Client: The target is a response regulator receiver domain-containing protein from Hydrobacter penzbergensis.

Target sequence: MTVNILIADDDEVMLQIIRSVLSRGKGFQLFIARNGKEAIQIKEKNKIDLVITDLMMPYANGFEVISAFRRDPETAGVPVVIVSSIGNEEAVIEGFKLGADDFIQKPIQVGEFMSRINRLLAKSSTNLP

Starting nanobody, numbered sequentially: QVQLQESGGGLVQAGDSLRLSCAASGRTFSLNFMGWFRQAPGKEREFVAASDNAEFYADSVKGRFTISRNNAKNTVYLQMNSLKPEDTAVYYCVAAKLDSSGYDTVYDLIYYWGQGTQVTVSS

Computed backbone of the complex, before any changes:
């Protein structure tokens, strides 16, 4: 069964590297959004099992992404991870208030990233109704 | 550190081909990811192609561009066929240092840029 992961961030180099890292594992499919508007469009057209979003993006920011997932009953239970730069603590706290499940600080450490993703995916299987 | 040197750019006419090269030097052990981005005048830098365990392409270049690499030389190539004026840009090599597993918790996600090579496609 393929696990569909949406990553939203305006650093496309980072996104392409993460796509490469995830493709080494089996059973992942990665959807890449370079801004919040693309992320919401992908959500509307695909079943997404986990979201990774930066907070500060053009057009629609990461807060709007979190809110869009939480407002829709079909996606309200999807795990959401914030990726943020140092010094953005207030924005991260606001993201948690909107319903984010975890946070990863930039620059990403690949091992930590994979461990947190796998843990959240395991938890989402127990959160099904 | 890692240094990236692009070569092979130039001025060509629409329909022509070019082959770009990017050689990595310095402390280059385990450069698992290598790829290409480009930036046209007045536009944001955009993804072109990347190579790791598989090859990935931007939709605008699929079927026309082919990425390949020589791991023994730490070199990545971009074969660009059927060039269009829209392909005019500075092409940048990018590389990331990952361990062989790709899951080493000691490494930050760090990537390196080349200096860029100009590709100009005239009508």
């Amino acid at each position: 069964m393929t696990v569909n992961i949406l990553i939203a961030d305006d650093d496309e180099v980072m996104l392409q590297i993460i796509r490469s890292v995830l493709s080494r594992g089996k059973g992942f499919q990665l959807f890449i959004a370079r801004n919040g508007k693309e992320a919401i469009q992908i959500k509307e057209k695909n079943k997404i099992d986990l979201v990774i979003t930066d907070l500060m993006m053009p057009y629609a920011n990461g807060f709007e992404v979190i809110s869009a997932f939480r407002r829709d009953p079909e996606t309200a239970g999807v795990p959401v991870v914030i990726v943020s730069s140092i010094g953005n603590e207030e924005a991260v706290i606001e993201g948690f208030k909107l319903g984010a499940d975890d946070f990863i600080q930039k620059p990403i450490q690949v091992g930590e990233f994979m461990s947190r993703i796998n843990r959240l995916l395991a938890k989402s299987s127990t959160n099904l109704p | 550190q890692v240094q990236l040197q692009e070569s092979g750019g130039g001025l060509v006419q629409a329909g022509d081909s070019l082959r770009l090269s990017c050689a990595a030097s310095g402390r280059t052990f385990s450069l698992n990811f290598m790829g290409w981005f480009r930036q046209a005048p007045g536009k944001e830098r955009e993804f072109v192609a990347a190579s790791d365990n598989a090859e990935f392409y931007a939709d605008s270049v699929k079927g026309r561009f082919t990425i390949s690499r020589n791991n023994a030389k730490n070199t990545v190539y971009l074969q660009m066929n059927s060039l269009k004026p829209e392909d005019t840009a500075v092409y940048y090599c990018v590389a990331a240092k990952l361990d062989s597993s790709g899951y080493d918790t000691v490494y930050d996600l760090i990537y390196y840029w080349g200096q860029g090579t100009q590709v100009t496609v005239s009508s």

Consultant: Structures and outcomes here are computed, with each effect judged from a model's assessment of the interface and nothing measured in a lab.

Client: The first round is Y103M, in the nanobody's CDR3. What happens?

Consultant: It is predicted to be harmless. Y103 rests against the target's M114, while methionine finds no lasting partner, so that contact seems dispensable. The starting design remains the current lead.

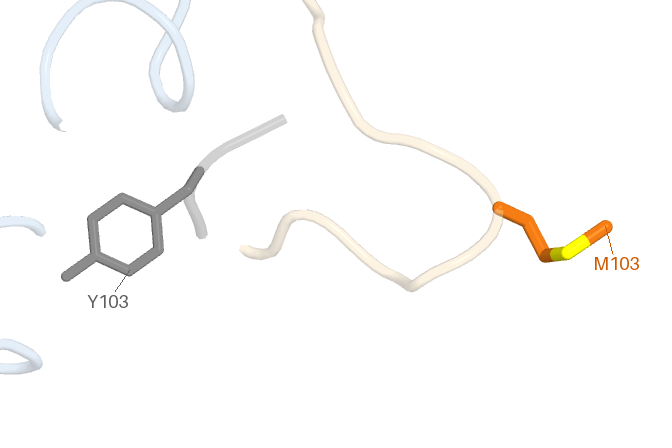
Y103M, with no target residue near enough to draw; close-ups show old side chains in gray, new ones in orange and target residues in blue. Only one of the repeated predictions is pictured each time, with dashes for its possible hydrogen bonds; some don't hold up in repeat predictions, and the text doesn't count them.

Client: What about Y103F?

Consultant: The modelled interface deteriorates. Phenylalanine still touches the target's M114, but the binder's L109 loses its packing against target I108. Why dropping a hydroxyl has that effect is unclear.

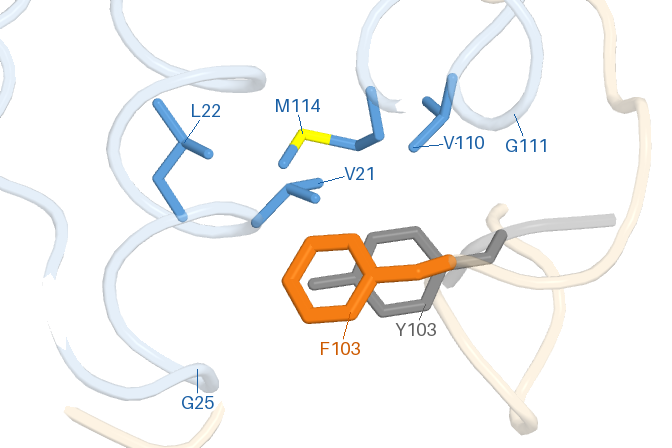
Y103F, with target residues including V110, G111 and M114.

Client: And L109I with Y111H, both in CDR3?

Consultant: This is a poorer predicted binder. Isoleucine keeps the backbone hydrogen bond to target I108 but trades M14 for V110. Histidine still meets the target's V13 and I17, without tyrosine's hydrogen bond to D11. Either change could be responsible.

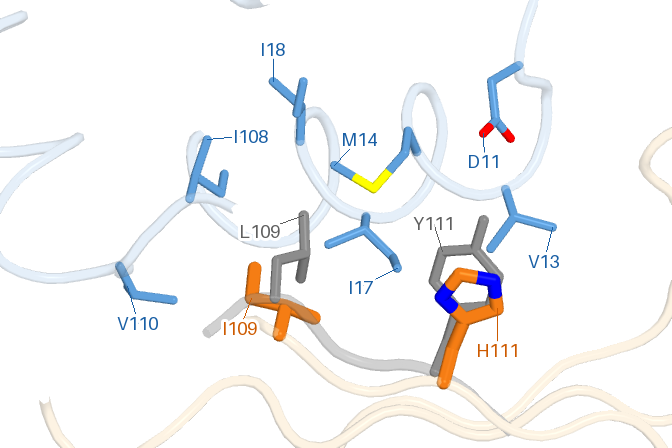
L109I and Y111H, with target D11, V13, M14, I17, I108 and V110.

Client: How about F33L in CDR1 with D52Y in CDR2?

Consultant: The pair is predicted to be harmful. F33 lies against the target's helical Q16, I17 and S20, while D52 hydrogen-bonds to S20 and forms a salt bridge with R24. The variant docks differently, with leucine at target V13 and tyrosine at I17, P107 and I108. Losing the charge pairing may contribute.

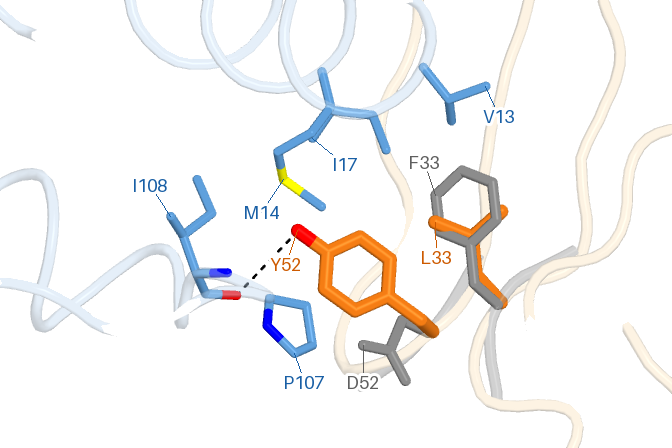
F33L and D52Y, with target V13, M14, I17, P107 and I108.

Client: What does Y111M do?

Consultant: It is expected to be a much weaker binder, and the model cannot place it reliably. Methionine is hydrophobic enough for the target's V13 and I17, but cannot reproduce tyrosine's hydrogen bond to D11.

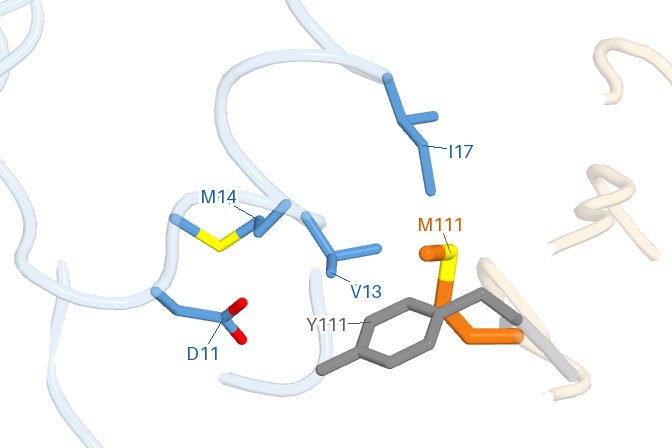
Y111M laid onto the earlier pose, with target D11, V13, M14 and I17.

Client: And G102K, in CDR3?

Consultant: The modelled interface deteriorates sharply, leaving no dependable pose. Glycine only grazes the target's R24 and V110. Lysine may bring unwelcome bulk and positive charge near that arginine, or the loop may need glycine's flexibility.

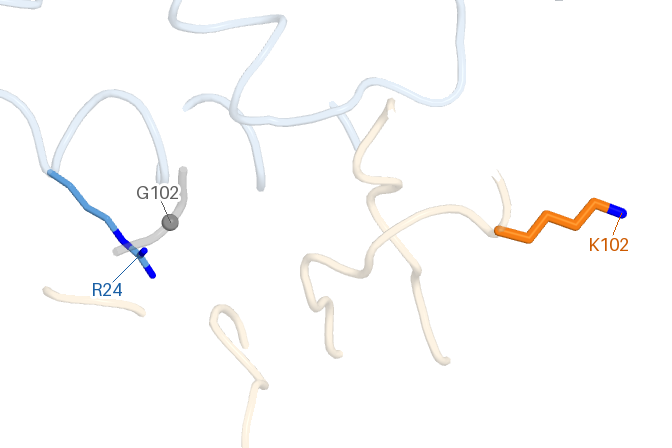
G102K laid onto the earlier pose, with target R24.

Client: What about F56I, in CDR2?

Consultant: That gives a far poorer predicted binder, with uncertain docking. F56 covers the target's R19, S20 and S23, and a flat ring probably fits that helix surface better than a branched side chain.

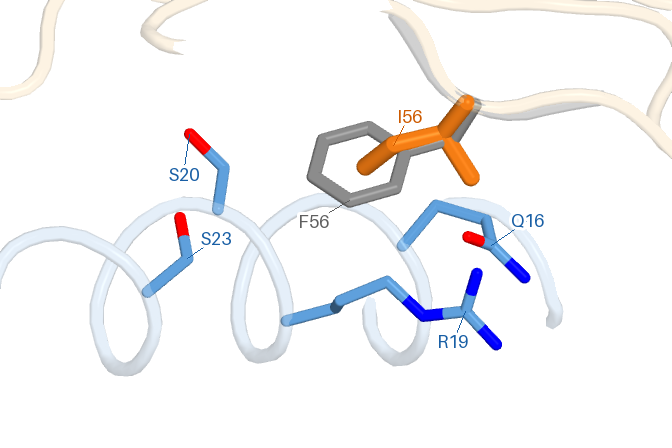
F56I, with target Q16, R19, S20 and S23.

Client: How does D108A, in CDR3, fare?

Consultant: The prediction is essentially unchanged. Aspartate touches P107 and hydrogen-bonds to Q109 in a target loop, whereas alanine simply sits against Q109. That hydrogen bond appears optional.

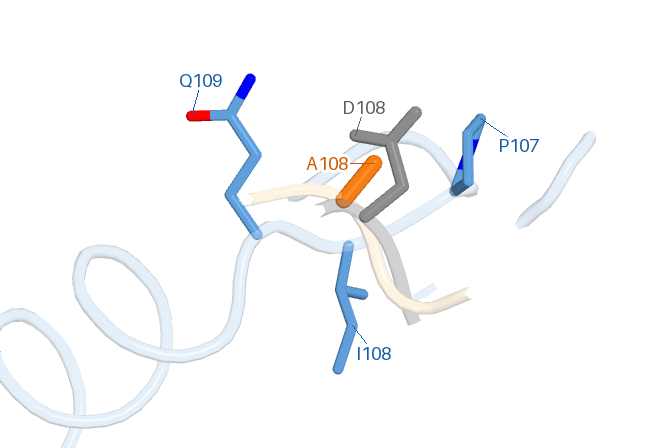
D108A, with target P107, I108 and Q109.

Client: Suppose Y103M is combined with Y111F?

Consultant: Together they are predicted to be very harmful, and no credible pose emerges. Y103M was tolerated alone, so suspicion falls on Y111F, which lacks the hydroxyl for target D11, though a joint effect is possible.

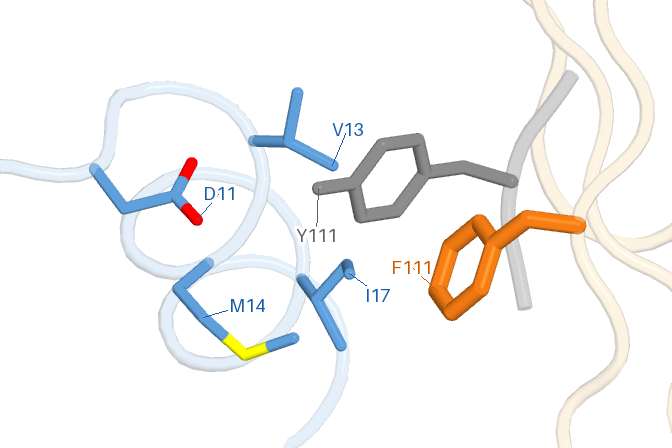
Y111F, with target D11, V13, M14 and I17.

Client: And D108F?

Consultant: It is predicted to be harmless. Phenylalanine leans on the target's Q109 in place of hydrogen-bonding to it, and the binder's D52 loses its packing against target S20. Position 108 seems to accept both small and bulky residues.

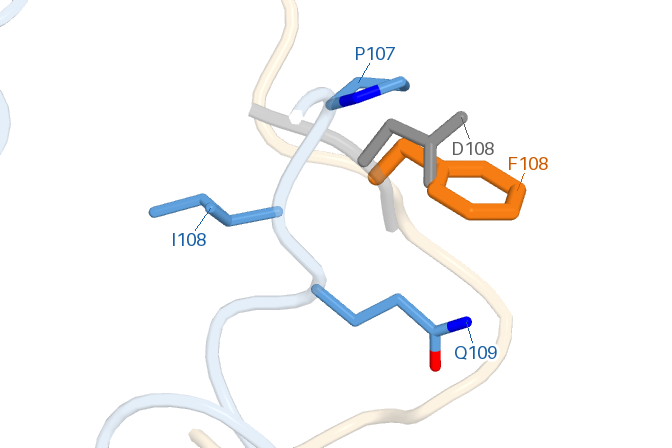
D108F, with target P107, I108 and Q109.

Client: What comes of F56D with Y103R?

Consultant: The variant is expected to be a much weaker binder, with no trustworthy placement. Charges replace the rings that met the target's R19, S20, S23 and M114. Losing F56 fits the earlier isoleucine result, but the effects cannot be separated.

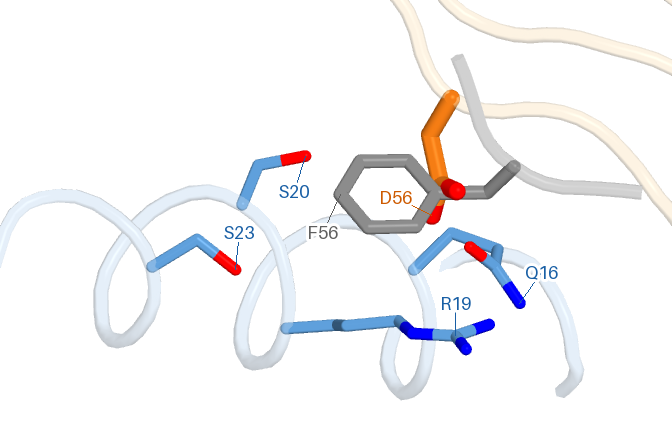
F56D, with target Q16, R19, S20 and S23.

Client: What about Y111H alone?

Consultant: The modelled interface deteriorates badly, and the pose becomes uncertain. Histidine is shorter than tyrosine and may not reach target D11. The contacts don't explain why it did less damage alongside L109I.

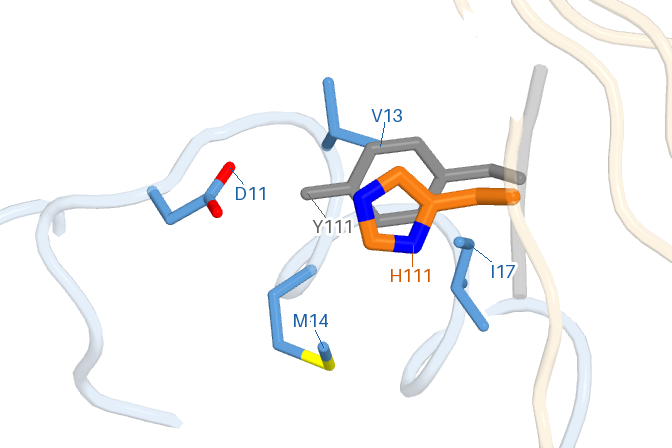
Y111H, with target D11, V13, M14 and I17.

Client: And Y107N with Y111T, both in CDR3?

Consultant: This is a far poorer predicted binder, without a convincing pose. Y107 only brushes the target's I108, Q109 and V110, while Y111 engages D11, V13 and I17. Both rings disappear at once, so neither change can take the blame alone.

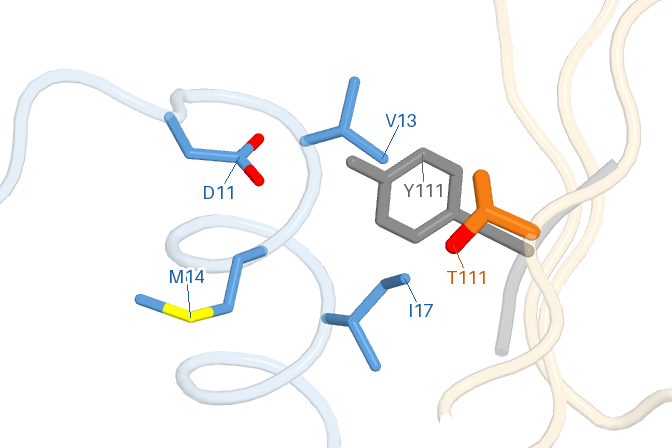
Y111T laid onto the earlier pose, with target D11, V13, M14 and I17.

Client: How about S100F with I110E, also in CDR3?

Consultant: The modelled interface improves, and this becomes the current lead. Serine hardly reaches the target's R24, whereas phenylalanine nestles against V21, R24 and V110. Neither residue at binder position 110 makes a lasting contact. Added hydrophobic packing is a plausible cause, but an indirect contribution from glutamate remains possible.

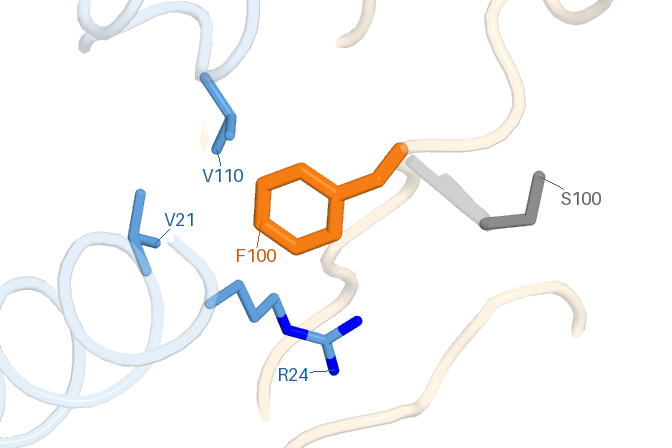
S100F, with target V21, R24 and V110.

Client: What does F33L do on this lead?

Consultant: It is predicted to be very harmful. Leucine keeps the target's I17 and S20 but loses Q16. Elsewhere, binder D52 gains a salt bridge with target R19, and binder D108 leaves target P107. The broader ring probably seats the helix better.

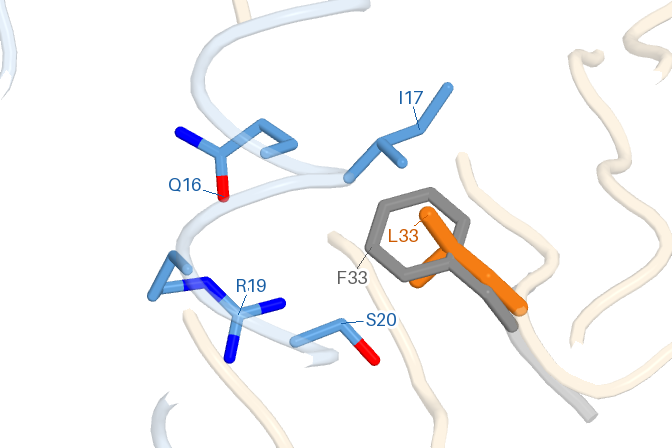
F33L, with target Q16, I17, R19 and S20.

Client: And L98T, in CDR3?

Consultant: It is expected to be a stronger binder, and joins S100F and I110E in the current lead. Like leucine, threonine touches the target's V21, but it also hydrogen-bonds to R24 through both side chain and backbone. A small polar residue seems to suit this spot, where a hydrophobic patch meets an arginine.

Other contacts rearrange too. The binder's N53 gains a hydrogen bond to target S23, L109 reaches target V110, and Y111 reaches target M14. Meanwhile, binder F100 leaves target V21 and R24, and binder V106 leaves target Q109.

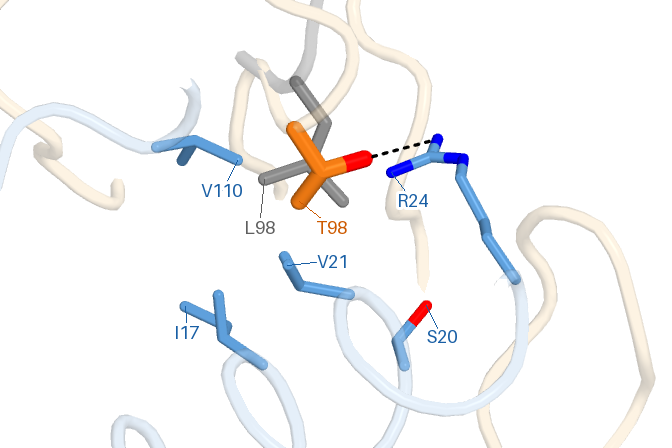
L98T, with target I17, S20, V21, R24 and V110.

Client: What happens with Y111F on this lead?

Consultant: It is a much poorer predicted binder. The ring still meets the target's V13 and I17, but loses M14 and the hydrogen bond to D11. The pose shifts, costing CDR2 contacts with target S20 and S23. The hydroxyl apparently helps hold this arrangement.

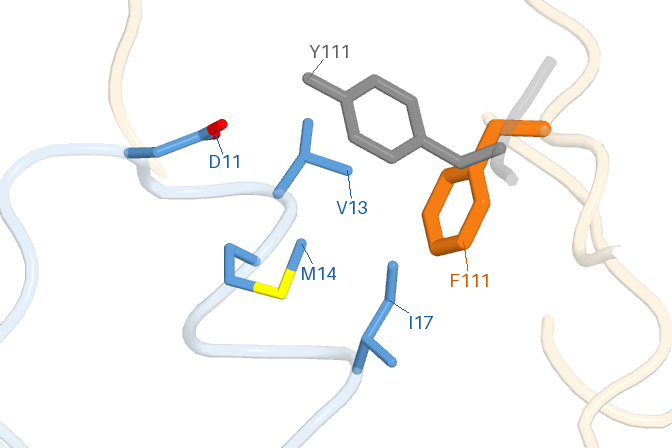
Y111F, with target D11, V13, M14 and I17.

Client: And Y111S?

Consultant: The predicted binding is about the same, so the current lead stays. Serine touches only the target's V13, and the pose shifts. Framework E44 and R45 gain salt bridges with target R34 and E12, respectively, while binder D52 loses its bridge to target R24, and F33 and F47 lose some packing. The new pairings may compensate, so tyrosine is not required in every pose.

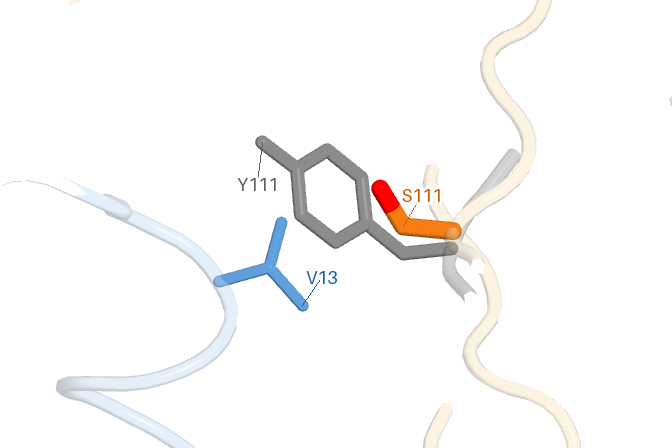
Y111S, with target V13.

Client: Which design is best overall?

Consultant: The one carrying L98T, S100F and I110E. It is a far better predicted binder than the start, although confidence in its interface is only moderate.

Final sequence: QVQLQESGGGLVQAGDSLRLSCAASGRTFSLNFMGWFRQAPGKEREFVAASDNAEFYADSVKGRFTISRNNAKNTVYLQMNSLKPEDTAVYYCVAAKTDFSGYDTVYDLEYYWGQGTQVTVSS

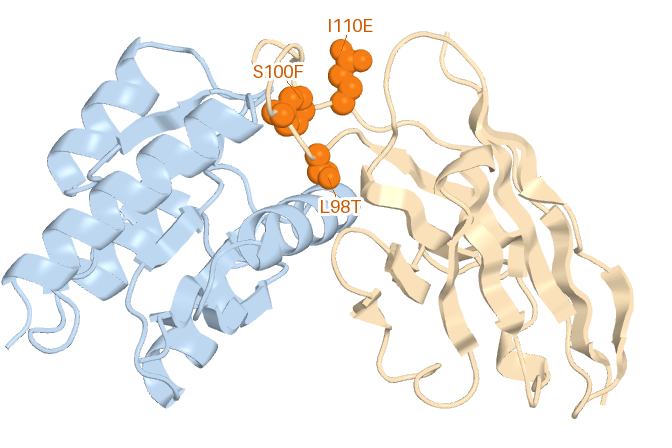
The final complex, with the target in pale blue, the binder in pale orange and changed side chains as orange spheres.

Client: What does this target want from a binder?

Consultant: The predictions favor aromatic cover along the target helix from E12 to R24. That means phenylalanine at binder positions 33 and 56, and tyrosine at 111 to bond with target D11 while covering V13, M14 and I17. Framework F37, F47 and W113 also meet this helix, though their importance is untested.

The favored design surrounds target R24 with polar partners: binder D52, N53 and T98. Hydrophobic L109 links that helix to the target's I108 and V110, and F100 also meets V110, though its benefit is seen only together with I110E.

Binder position 108 looks permissive, and 103 accepts methionine but not phenylalanine. The predictions argue against aliphatic replacements for F33 or F56, lysine at 102, and replacing Y111, where only serine breaks even, in a shifted pose.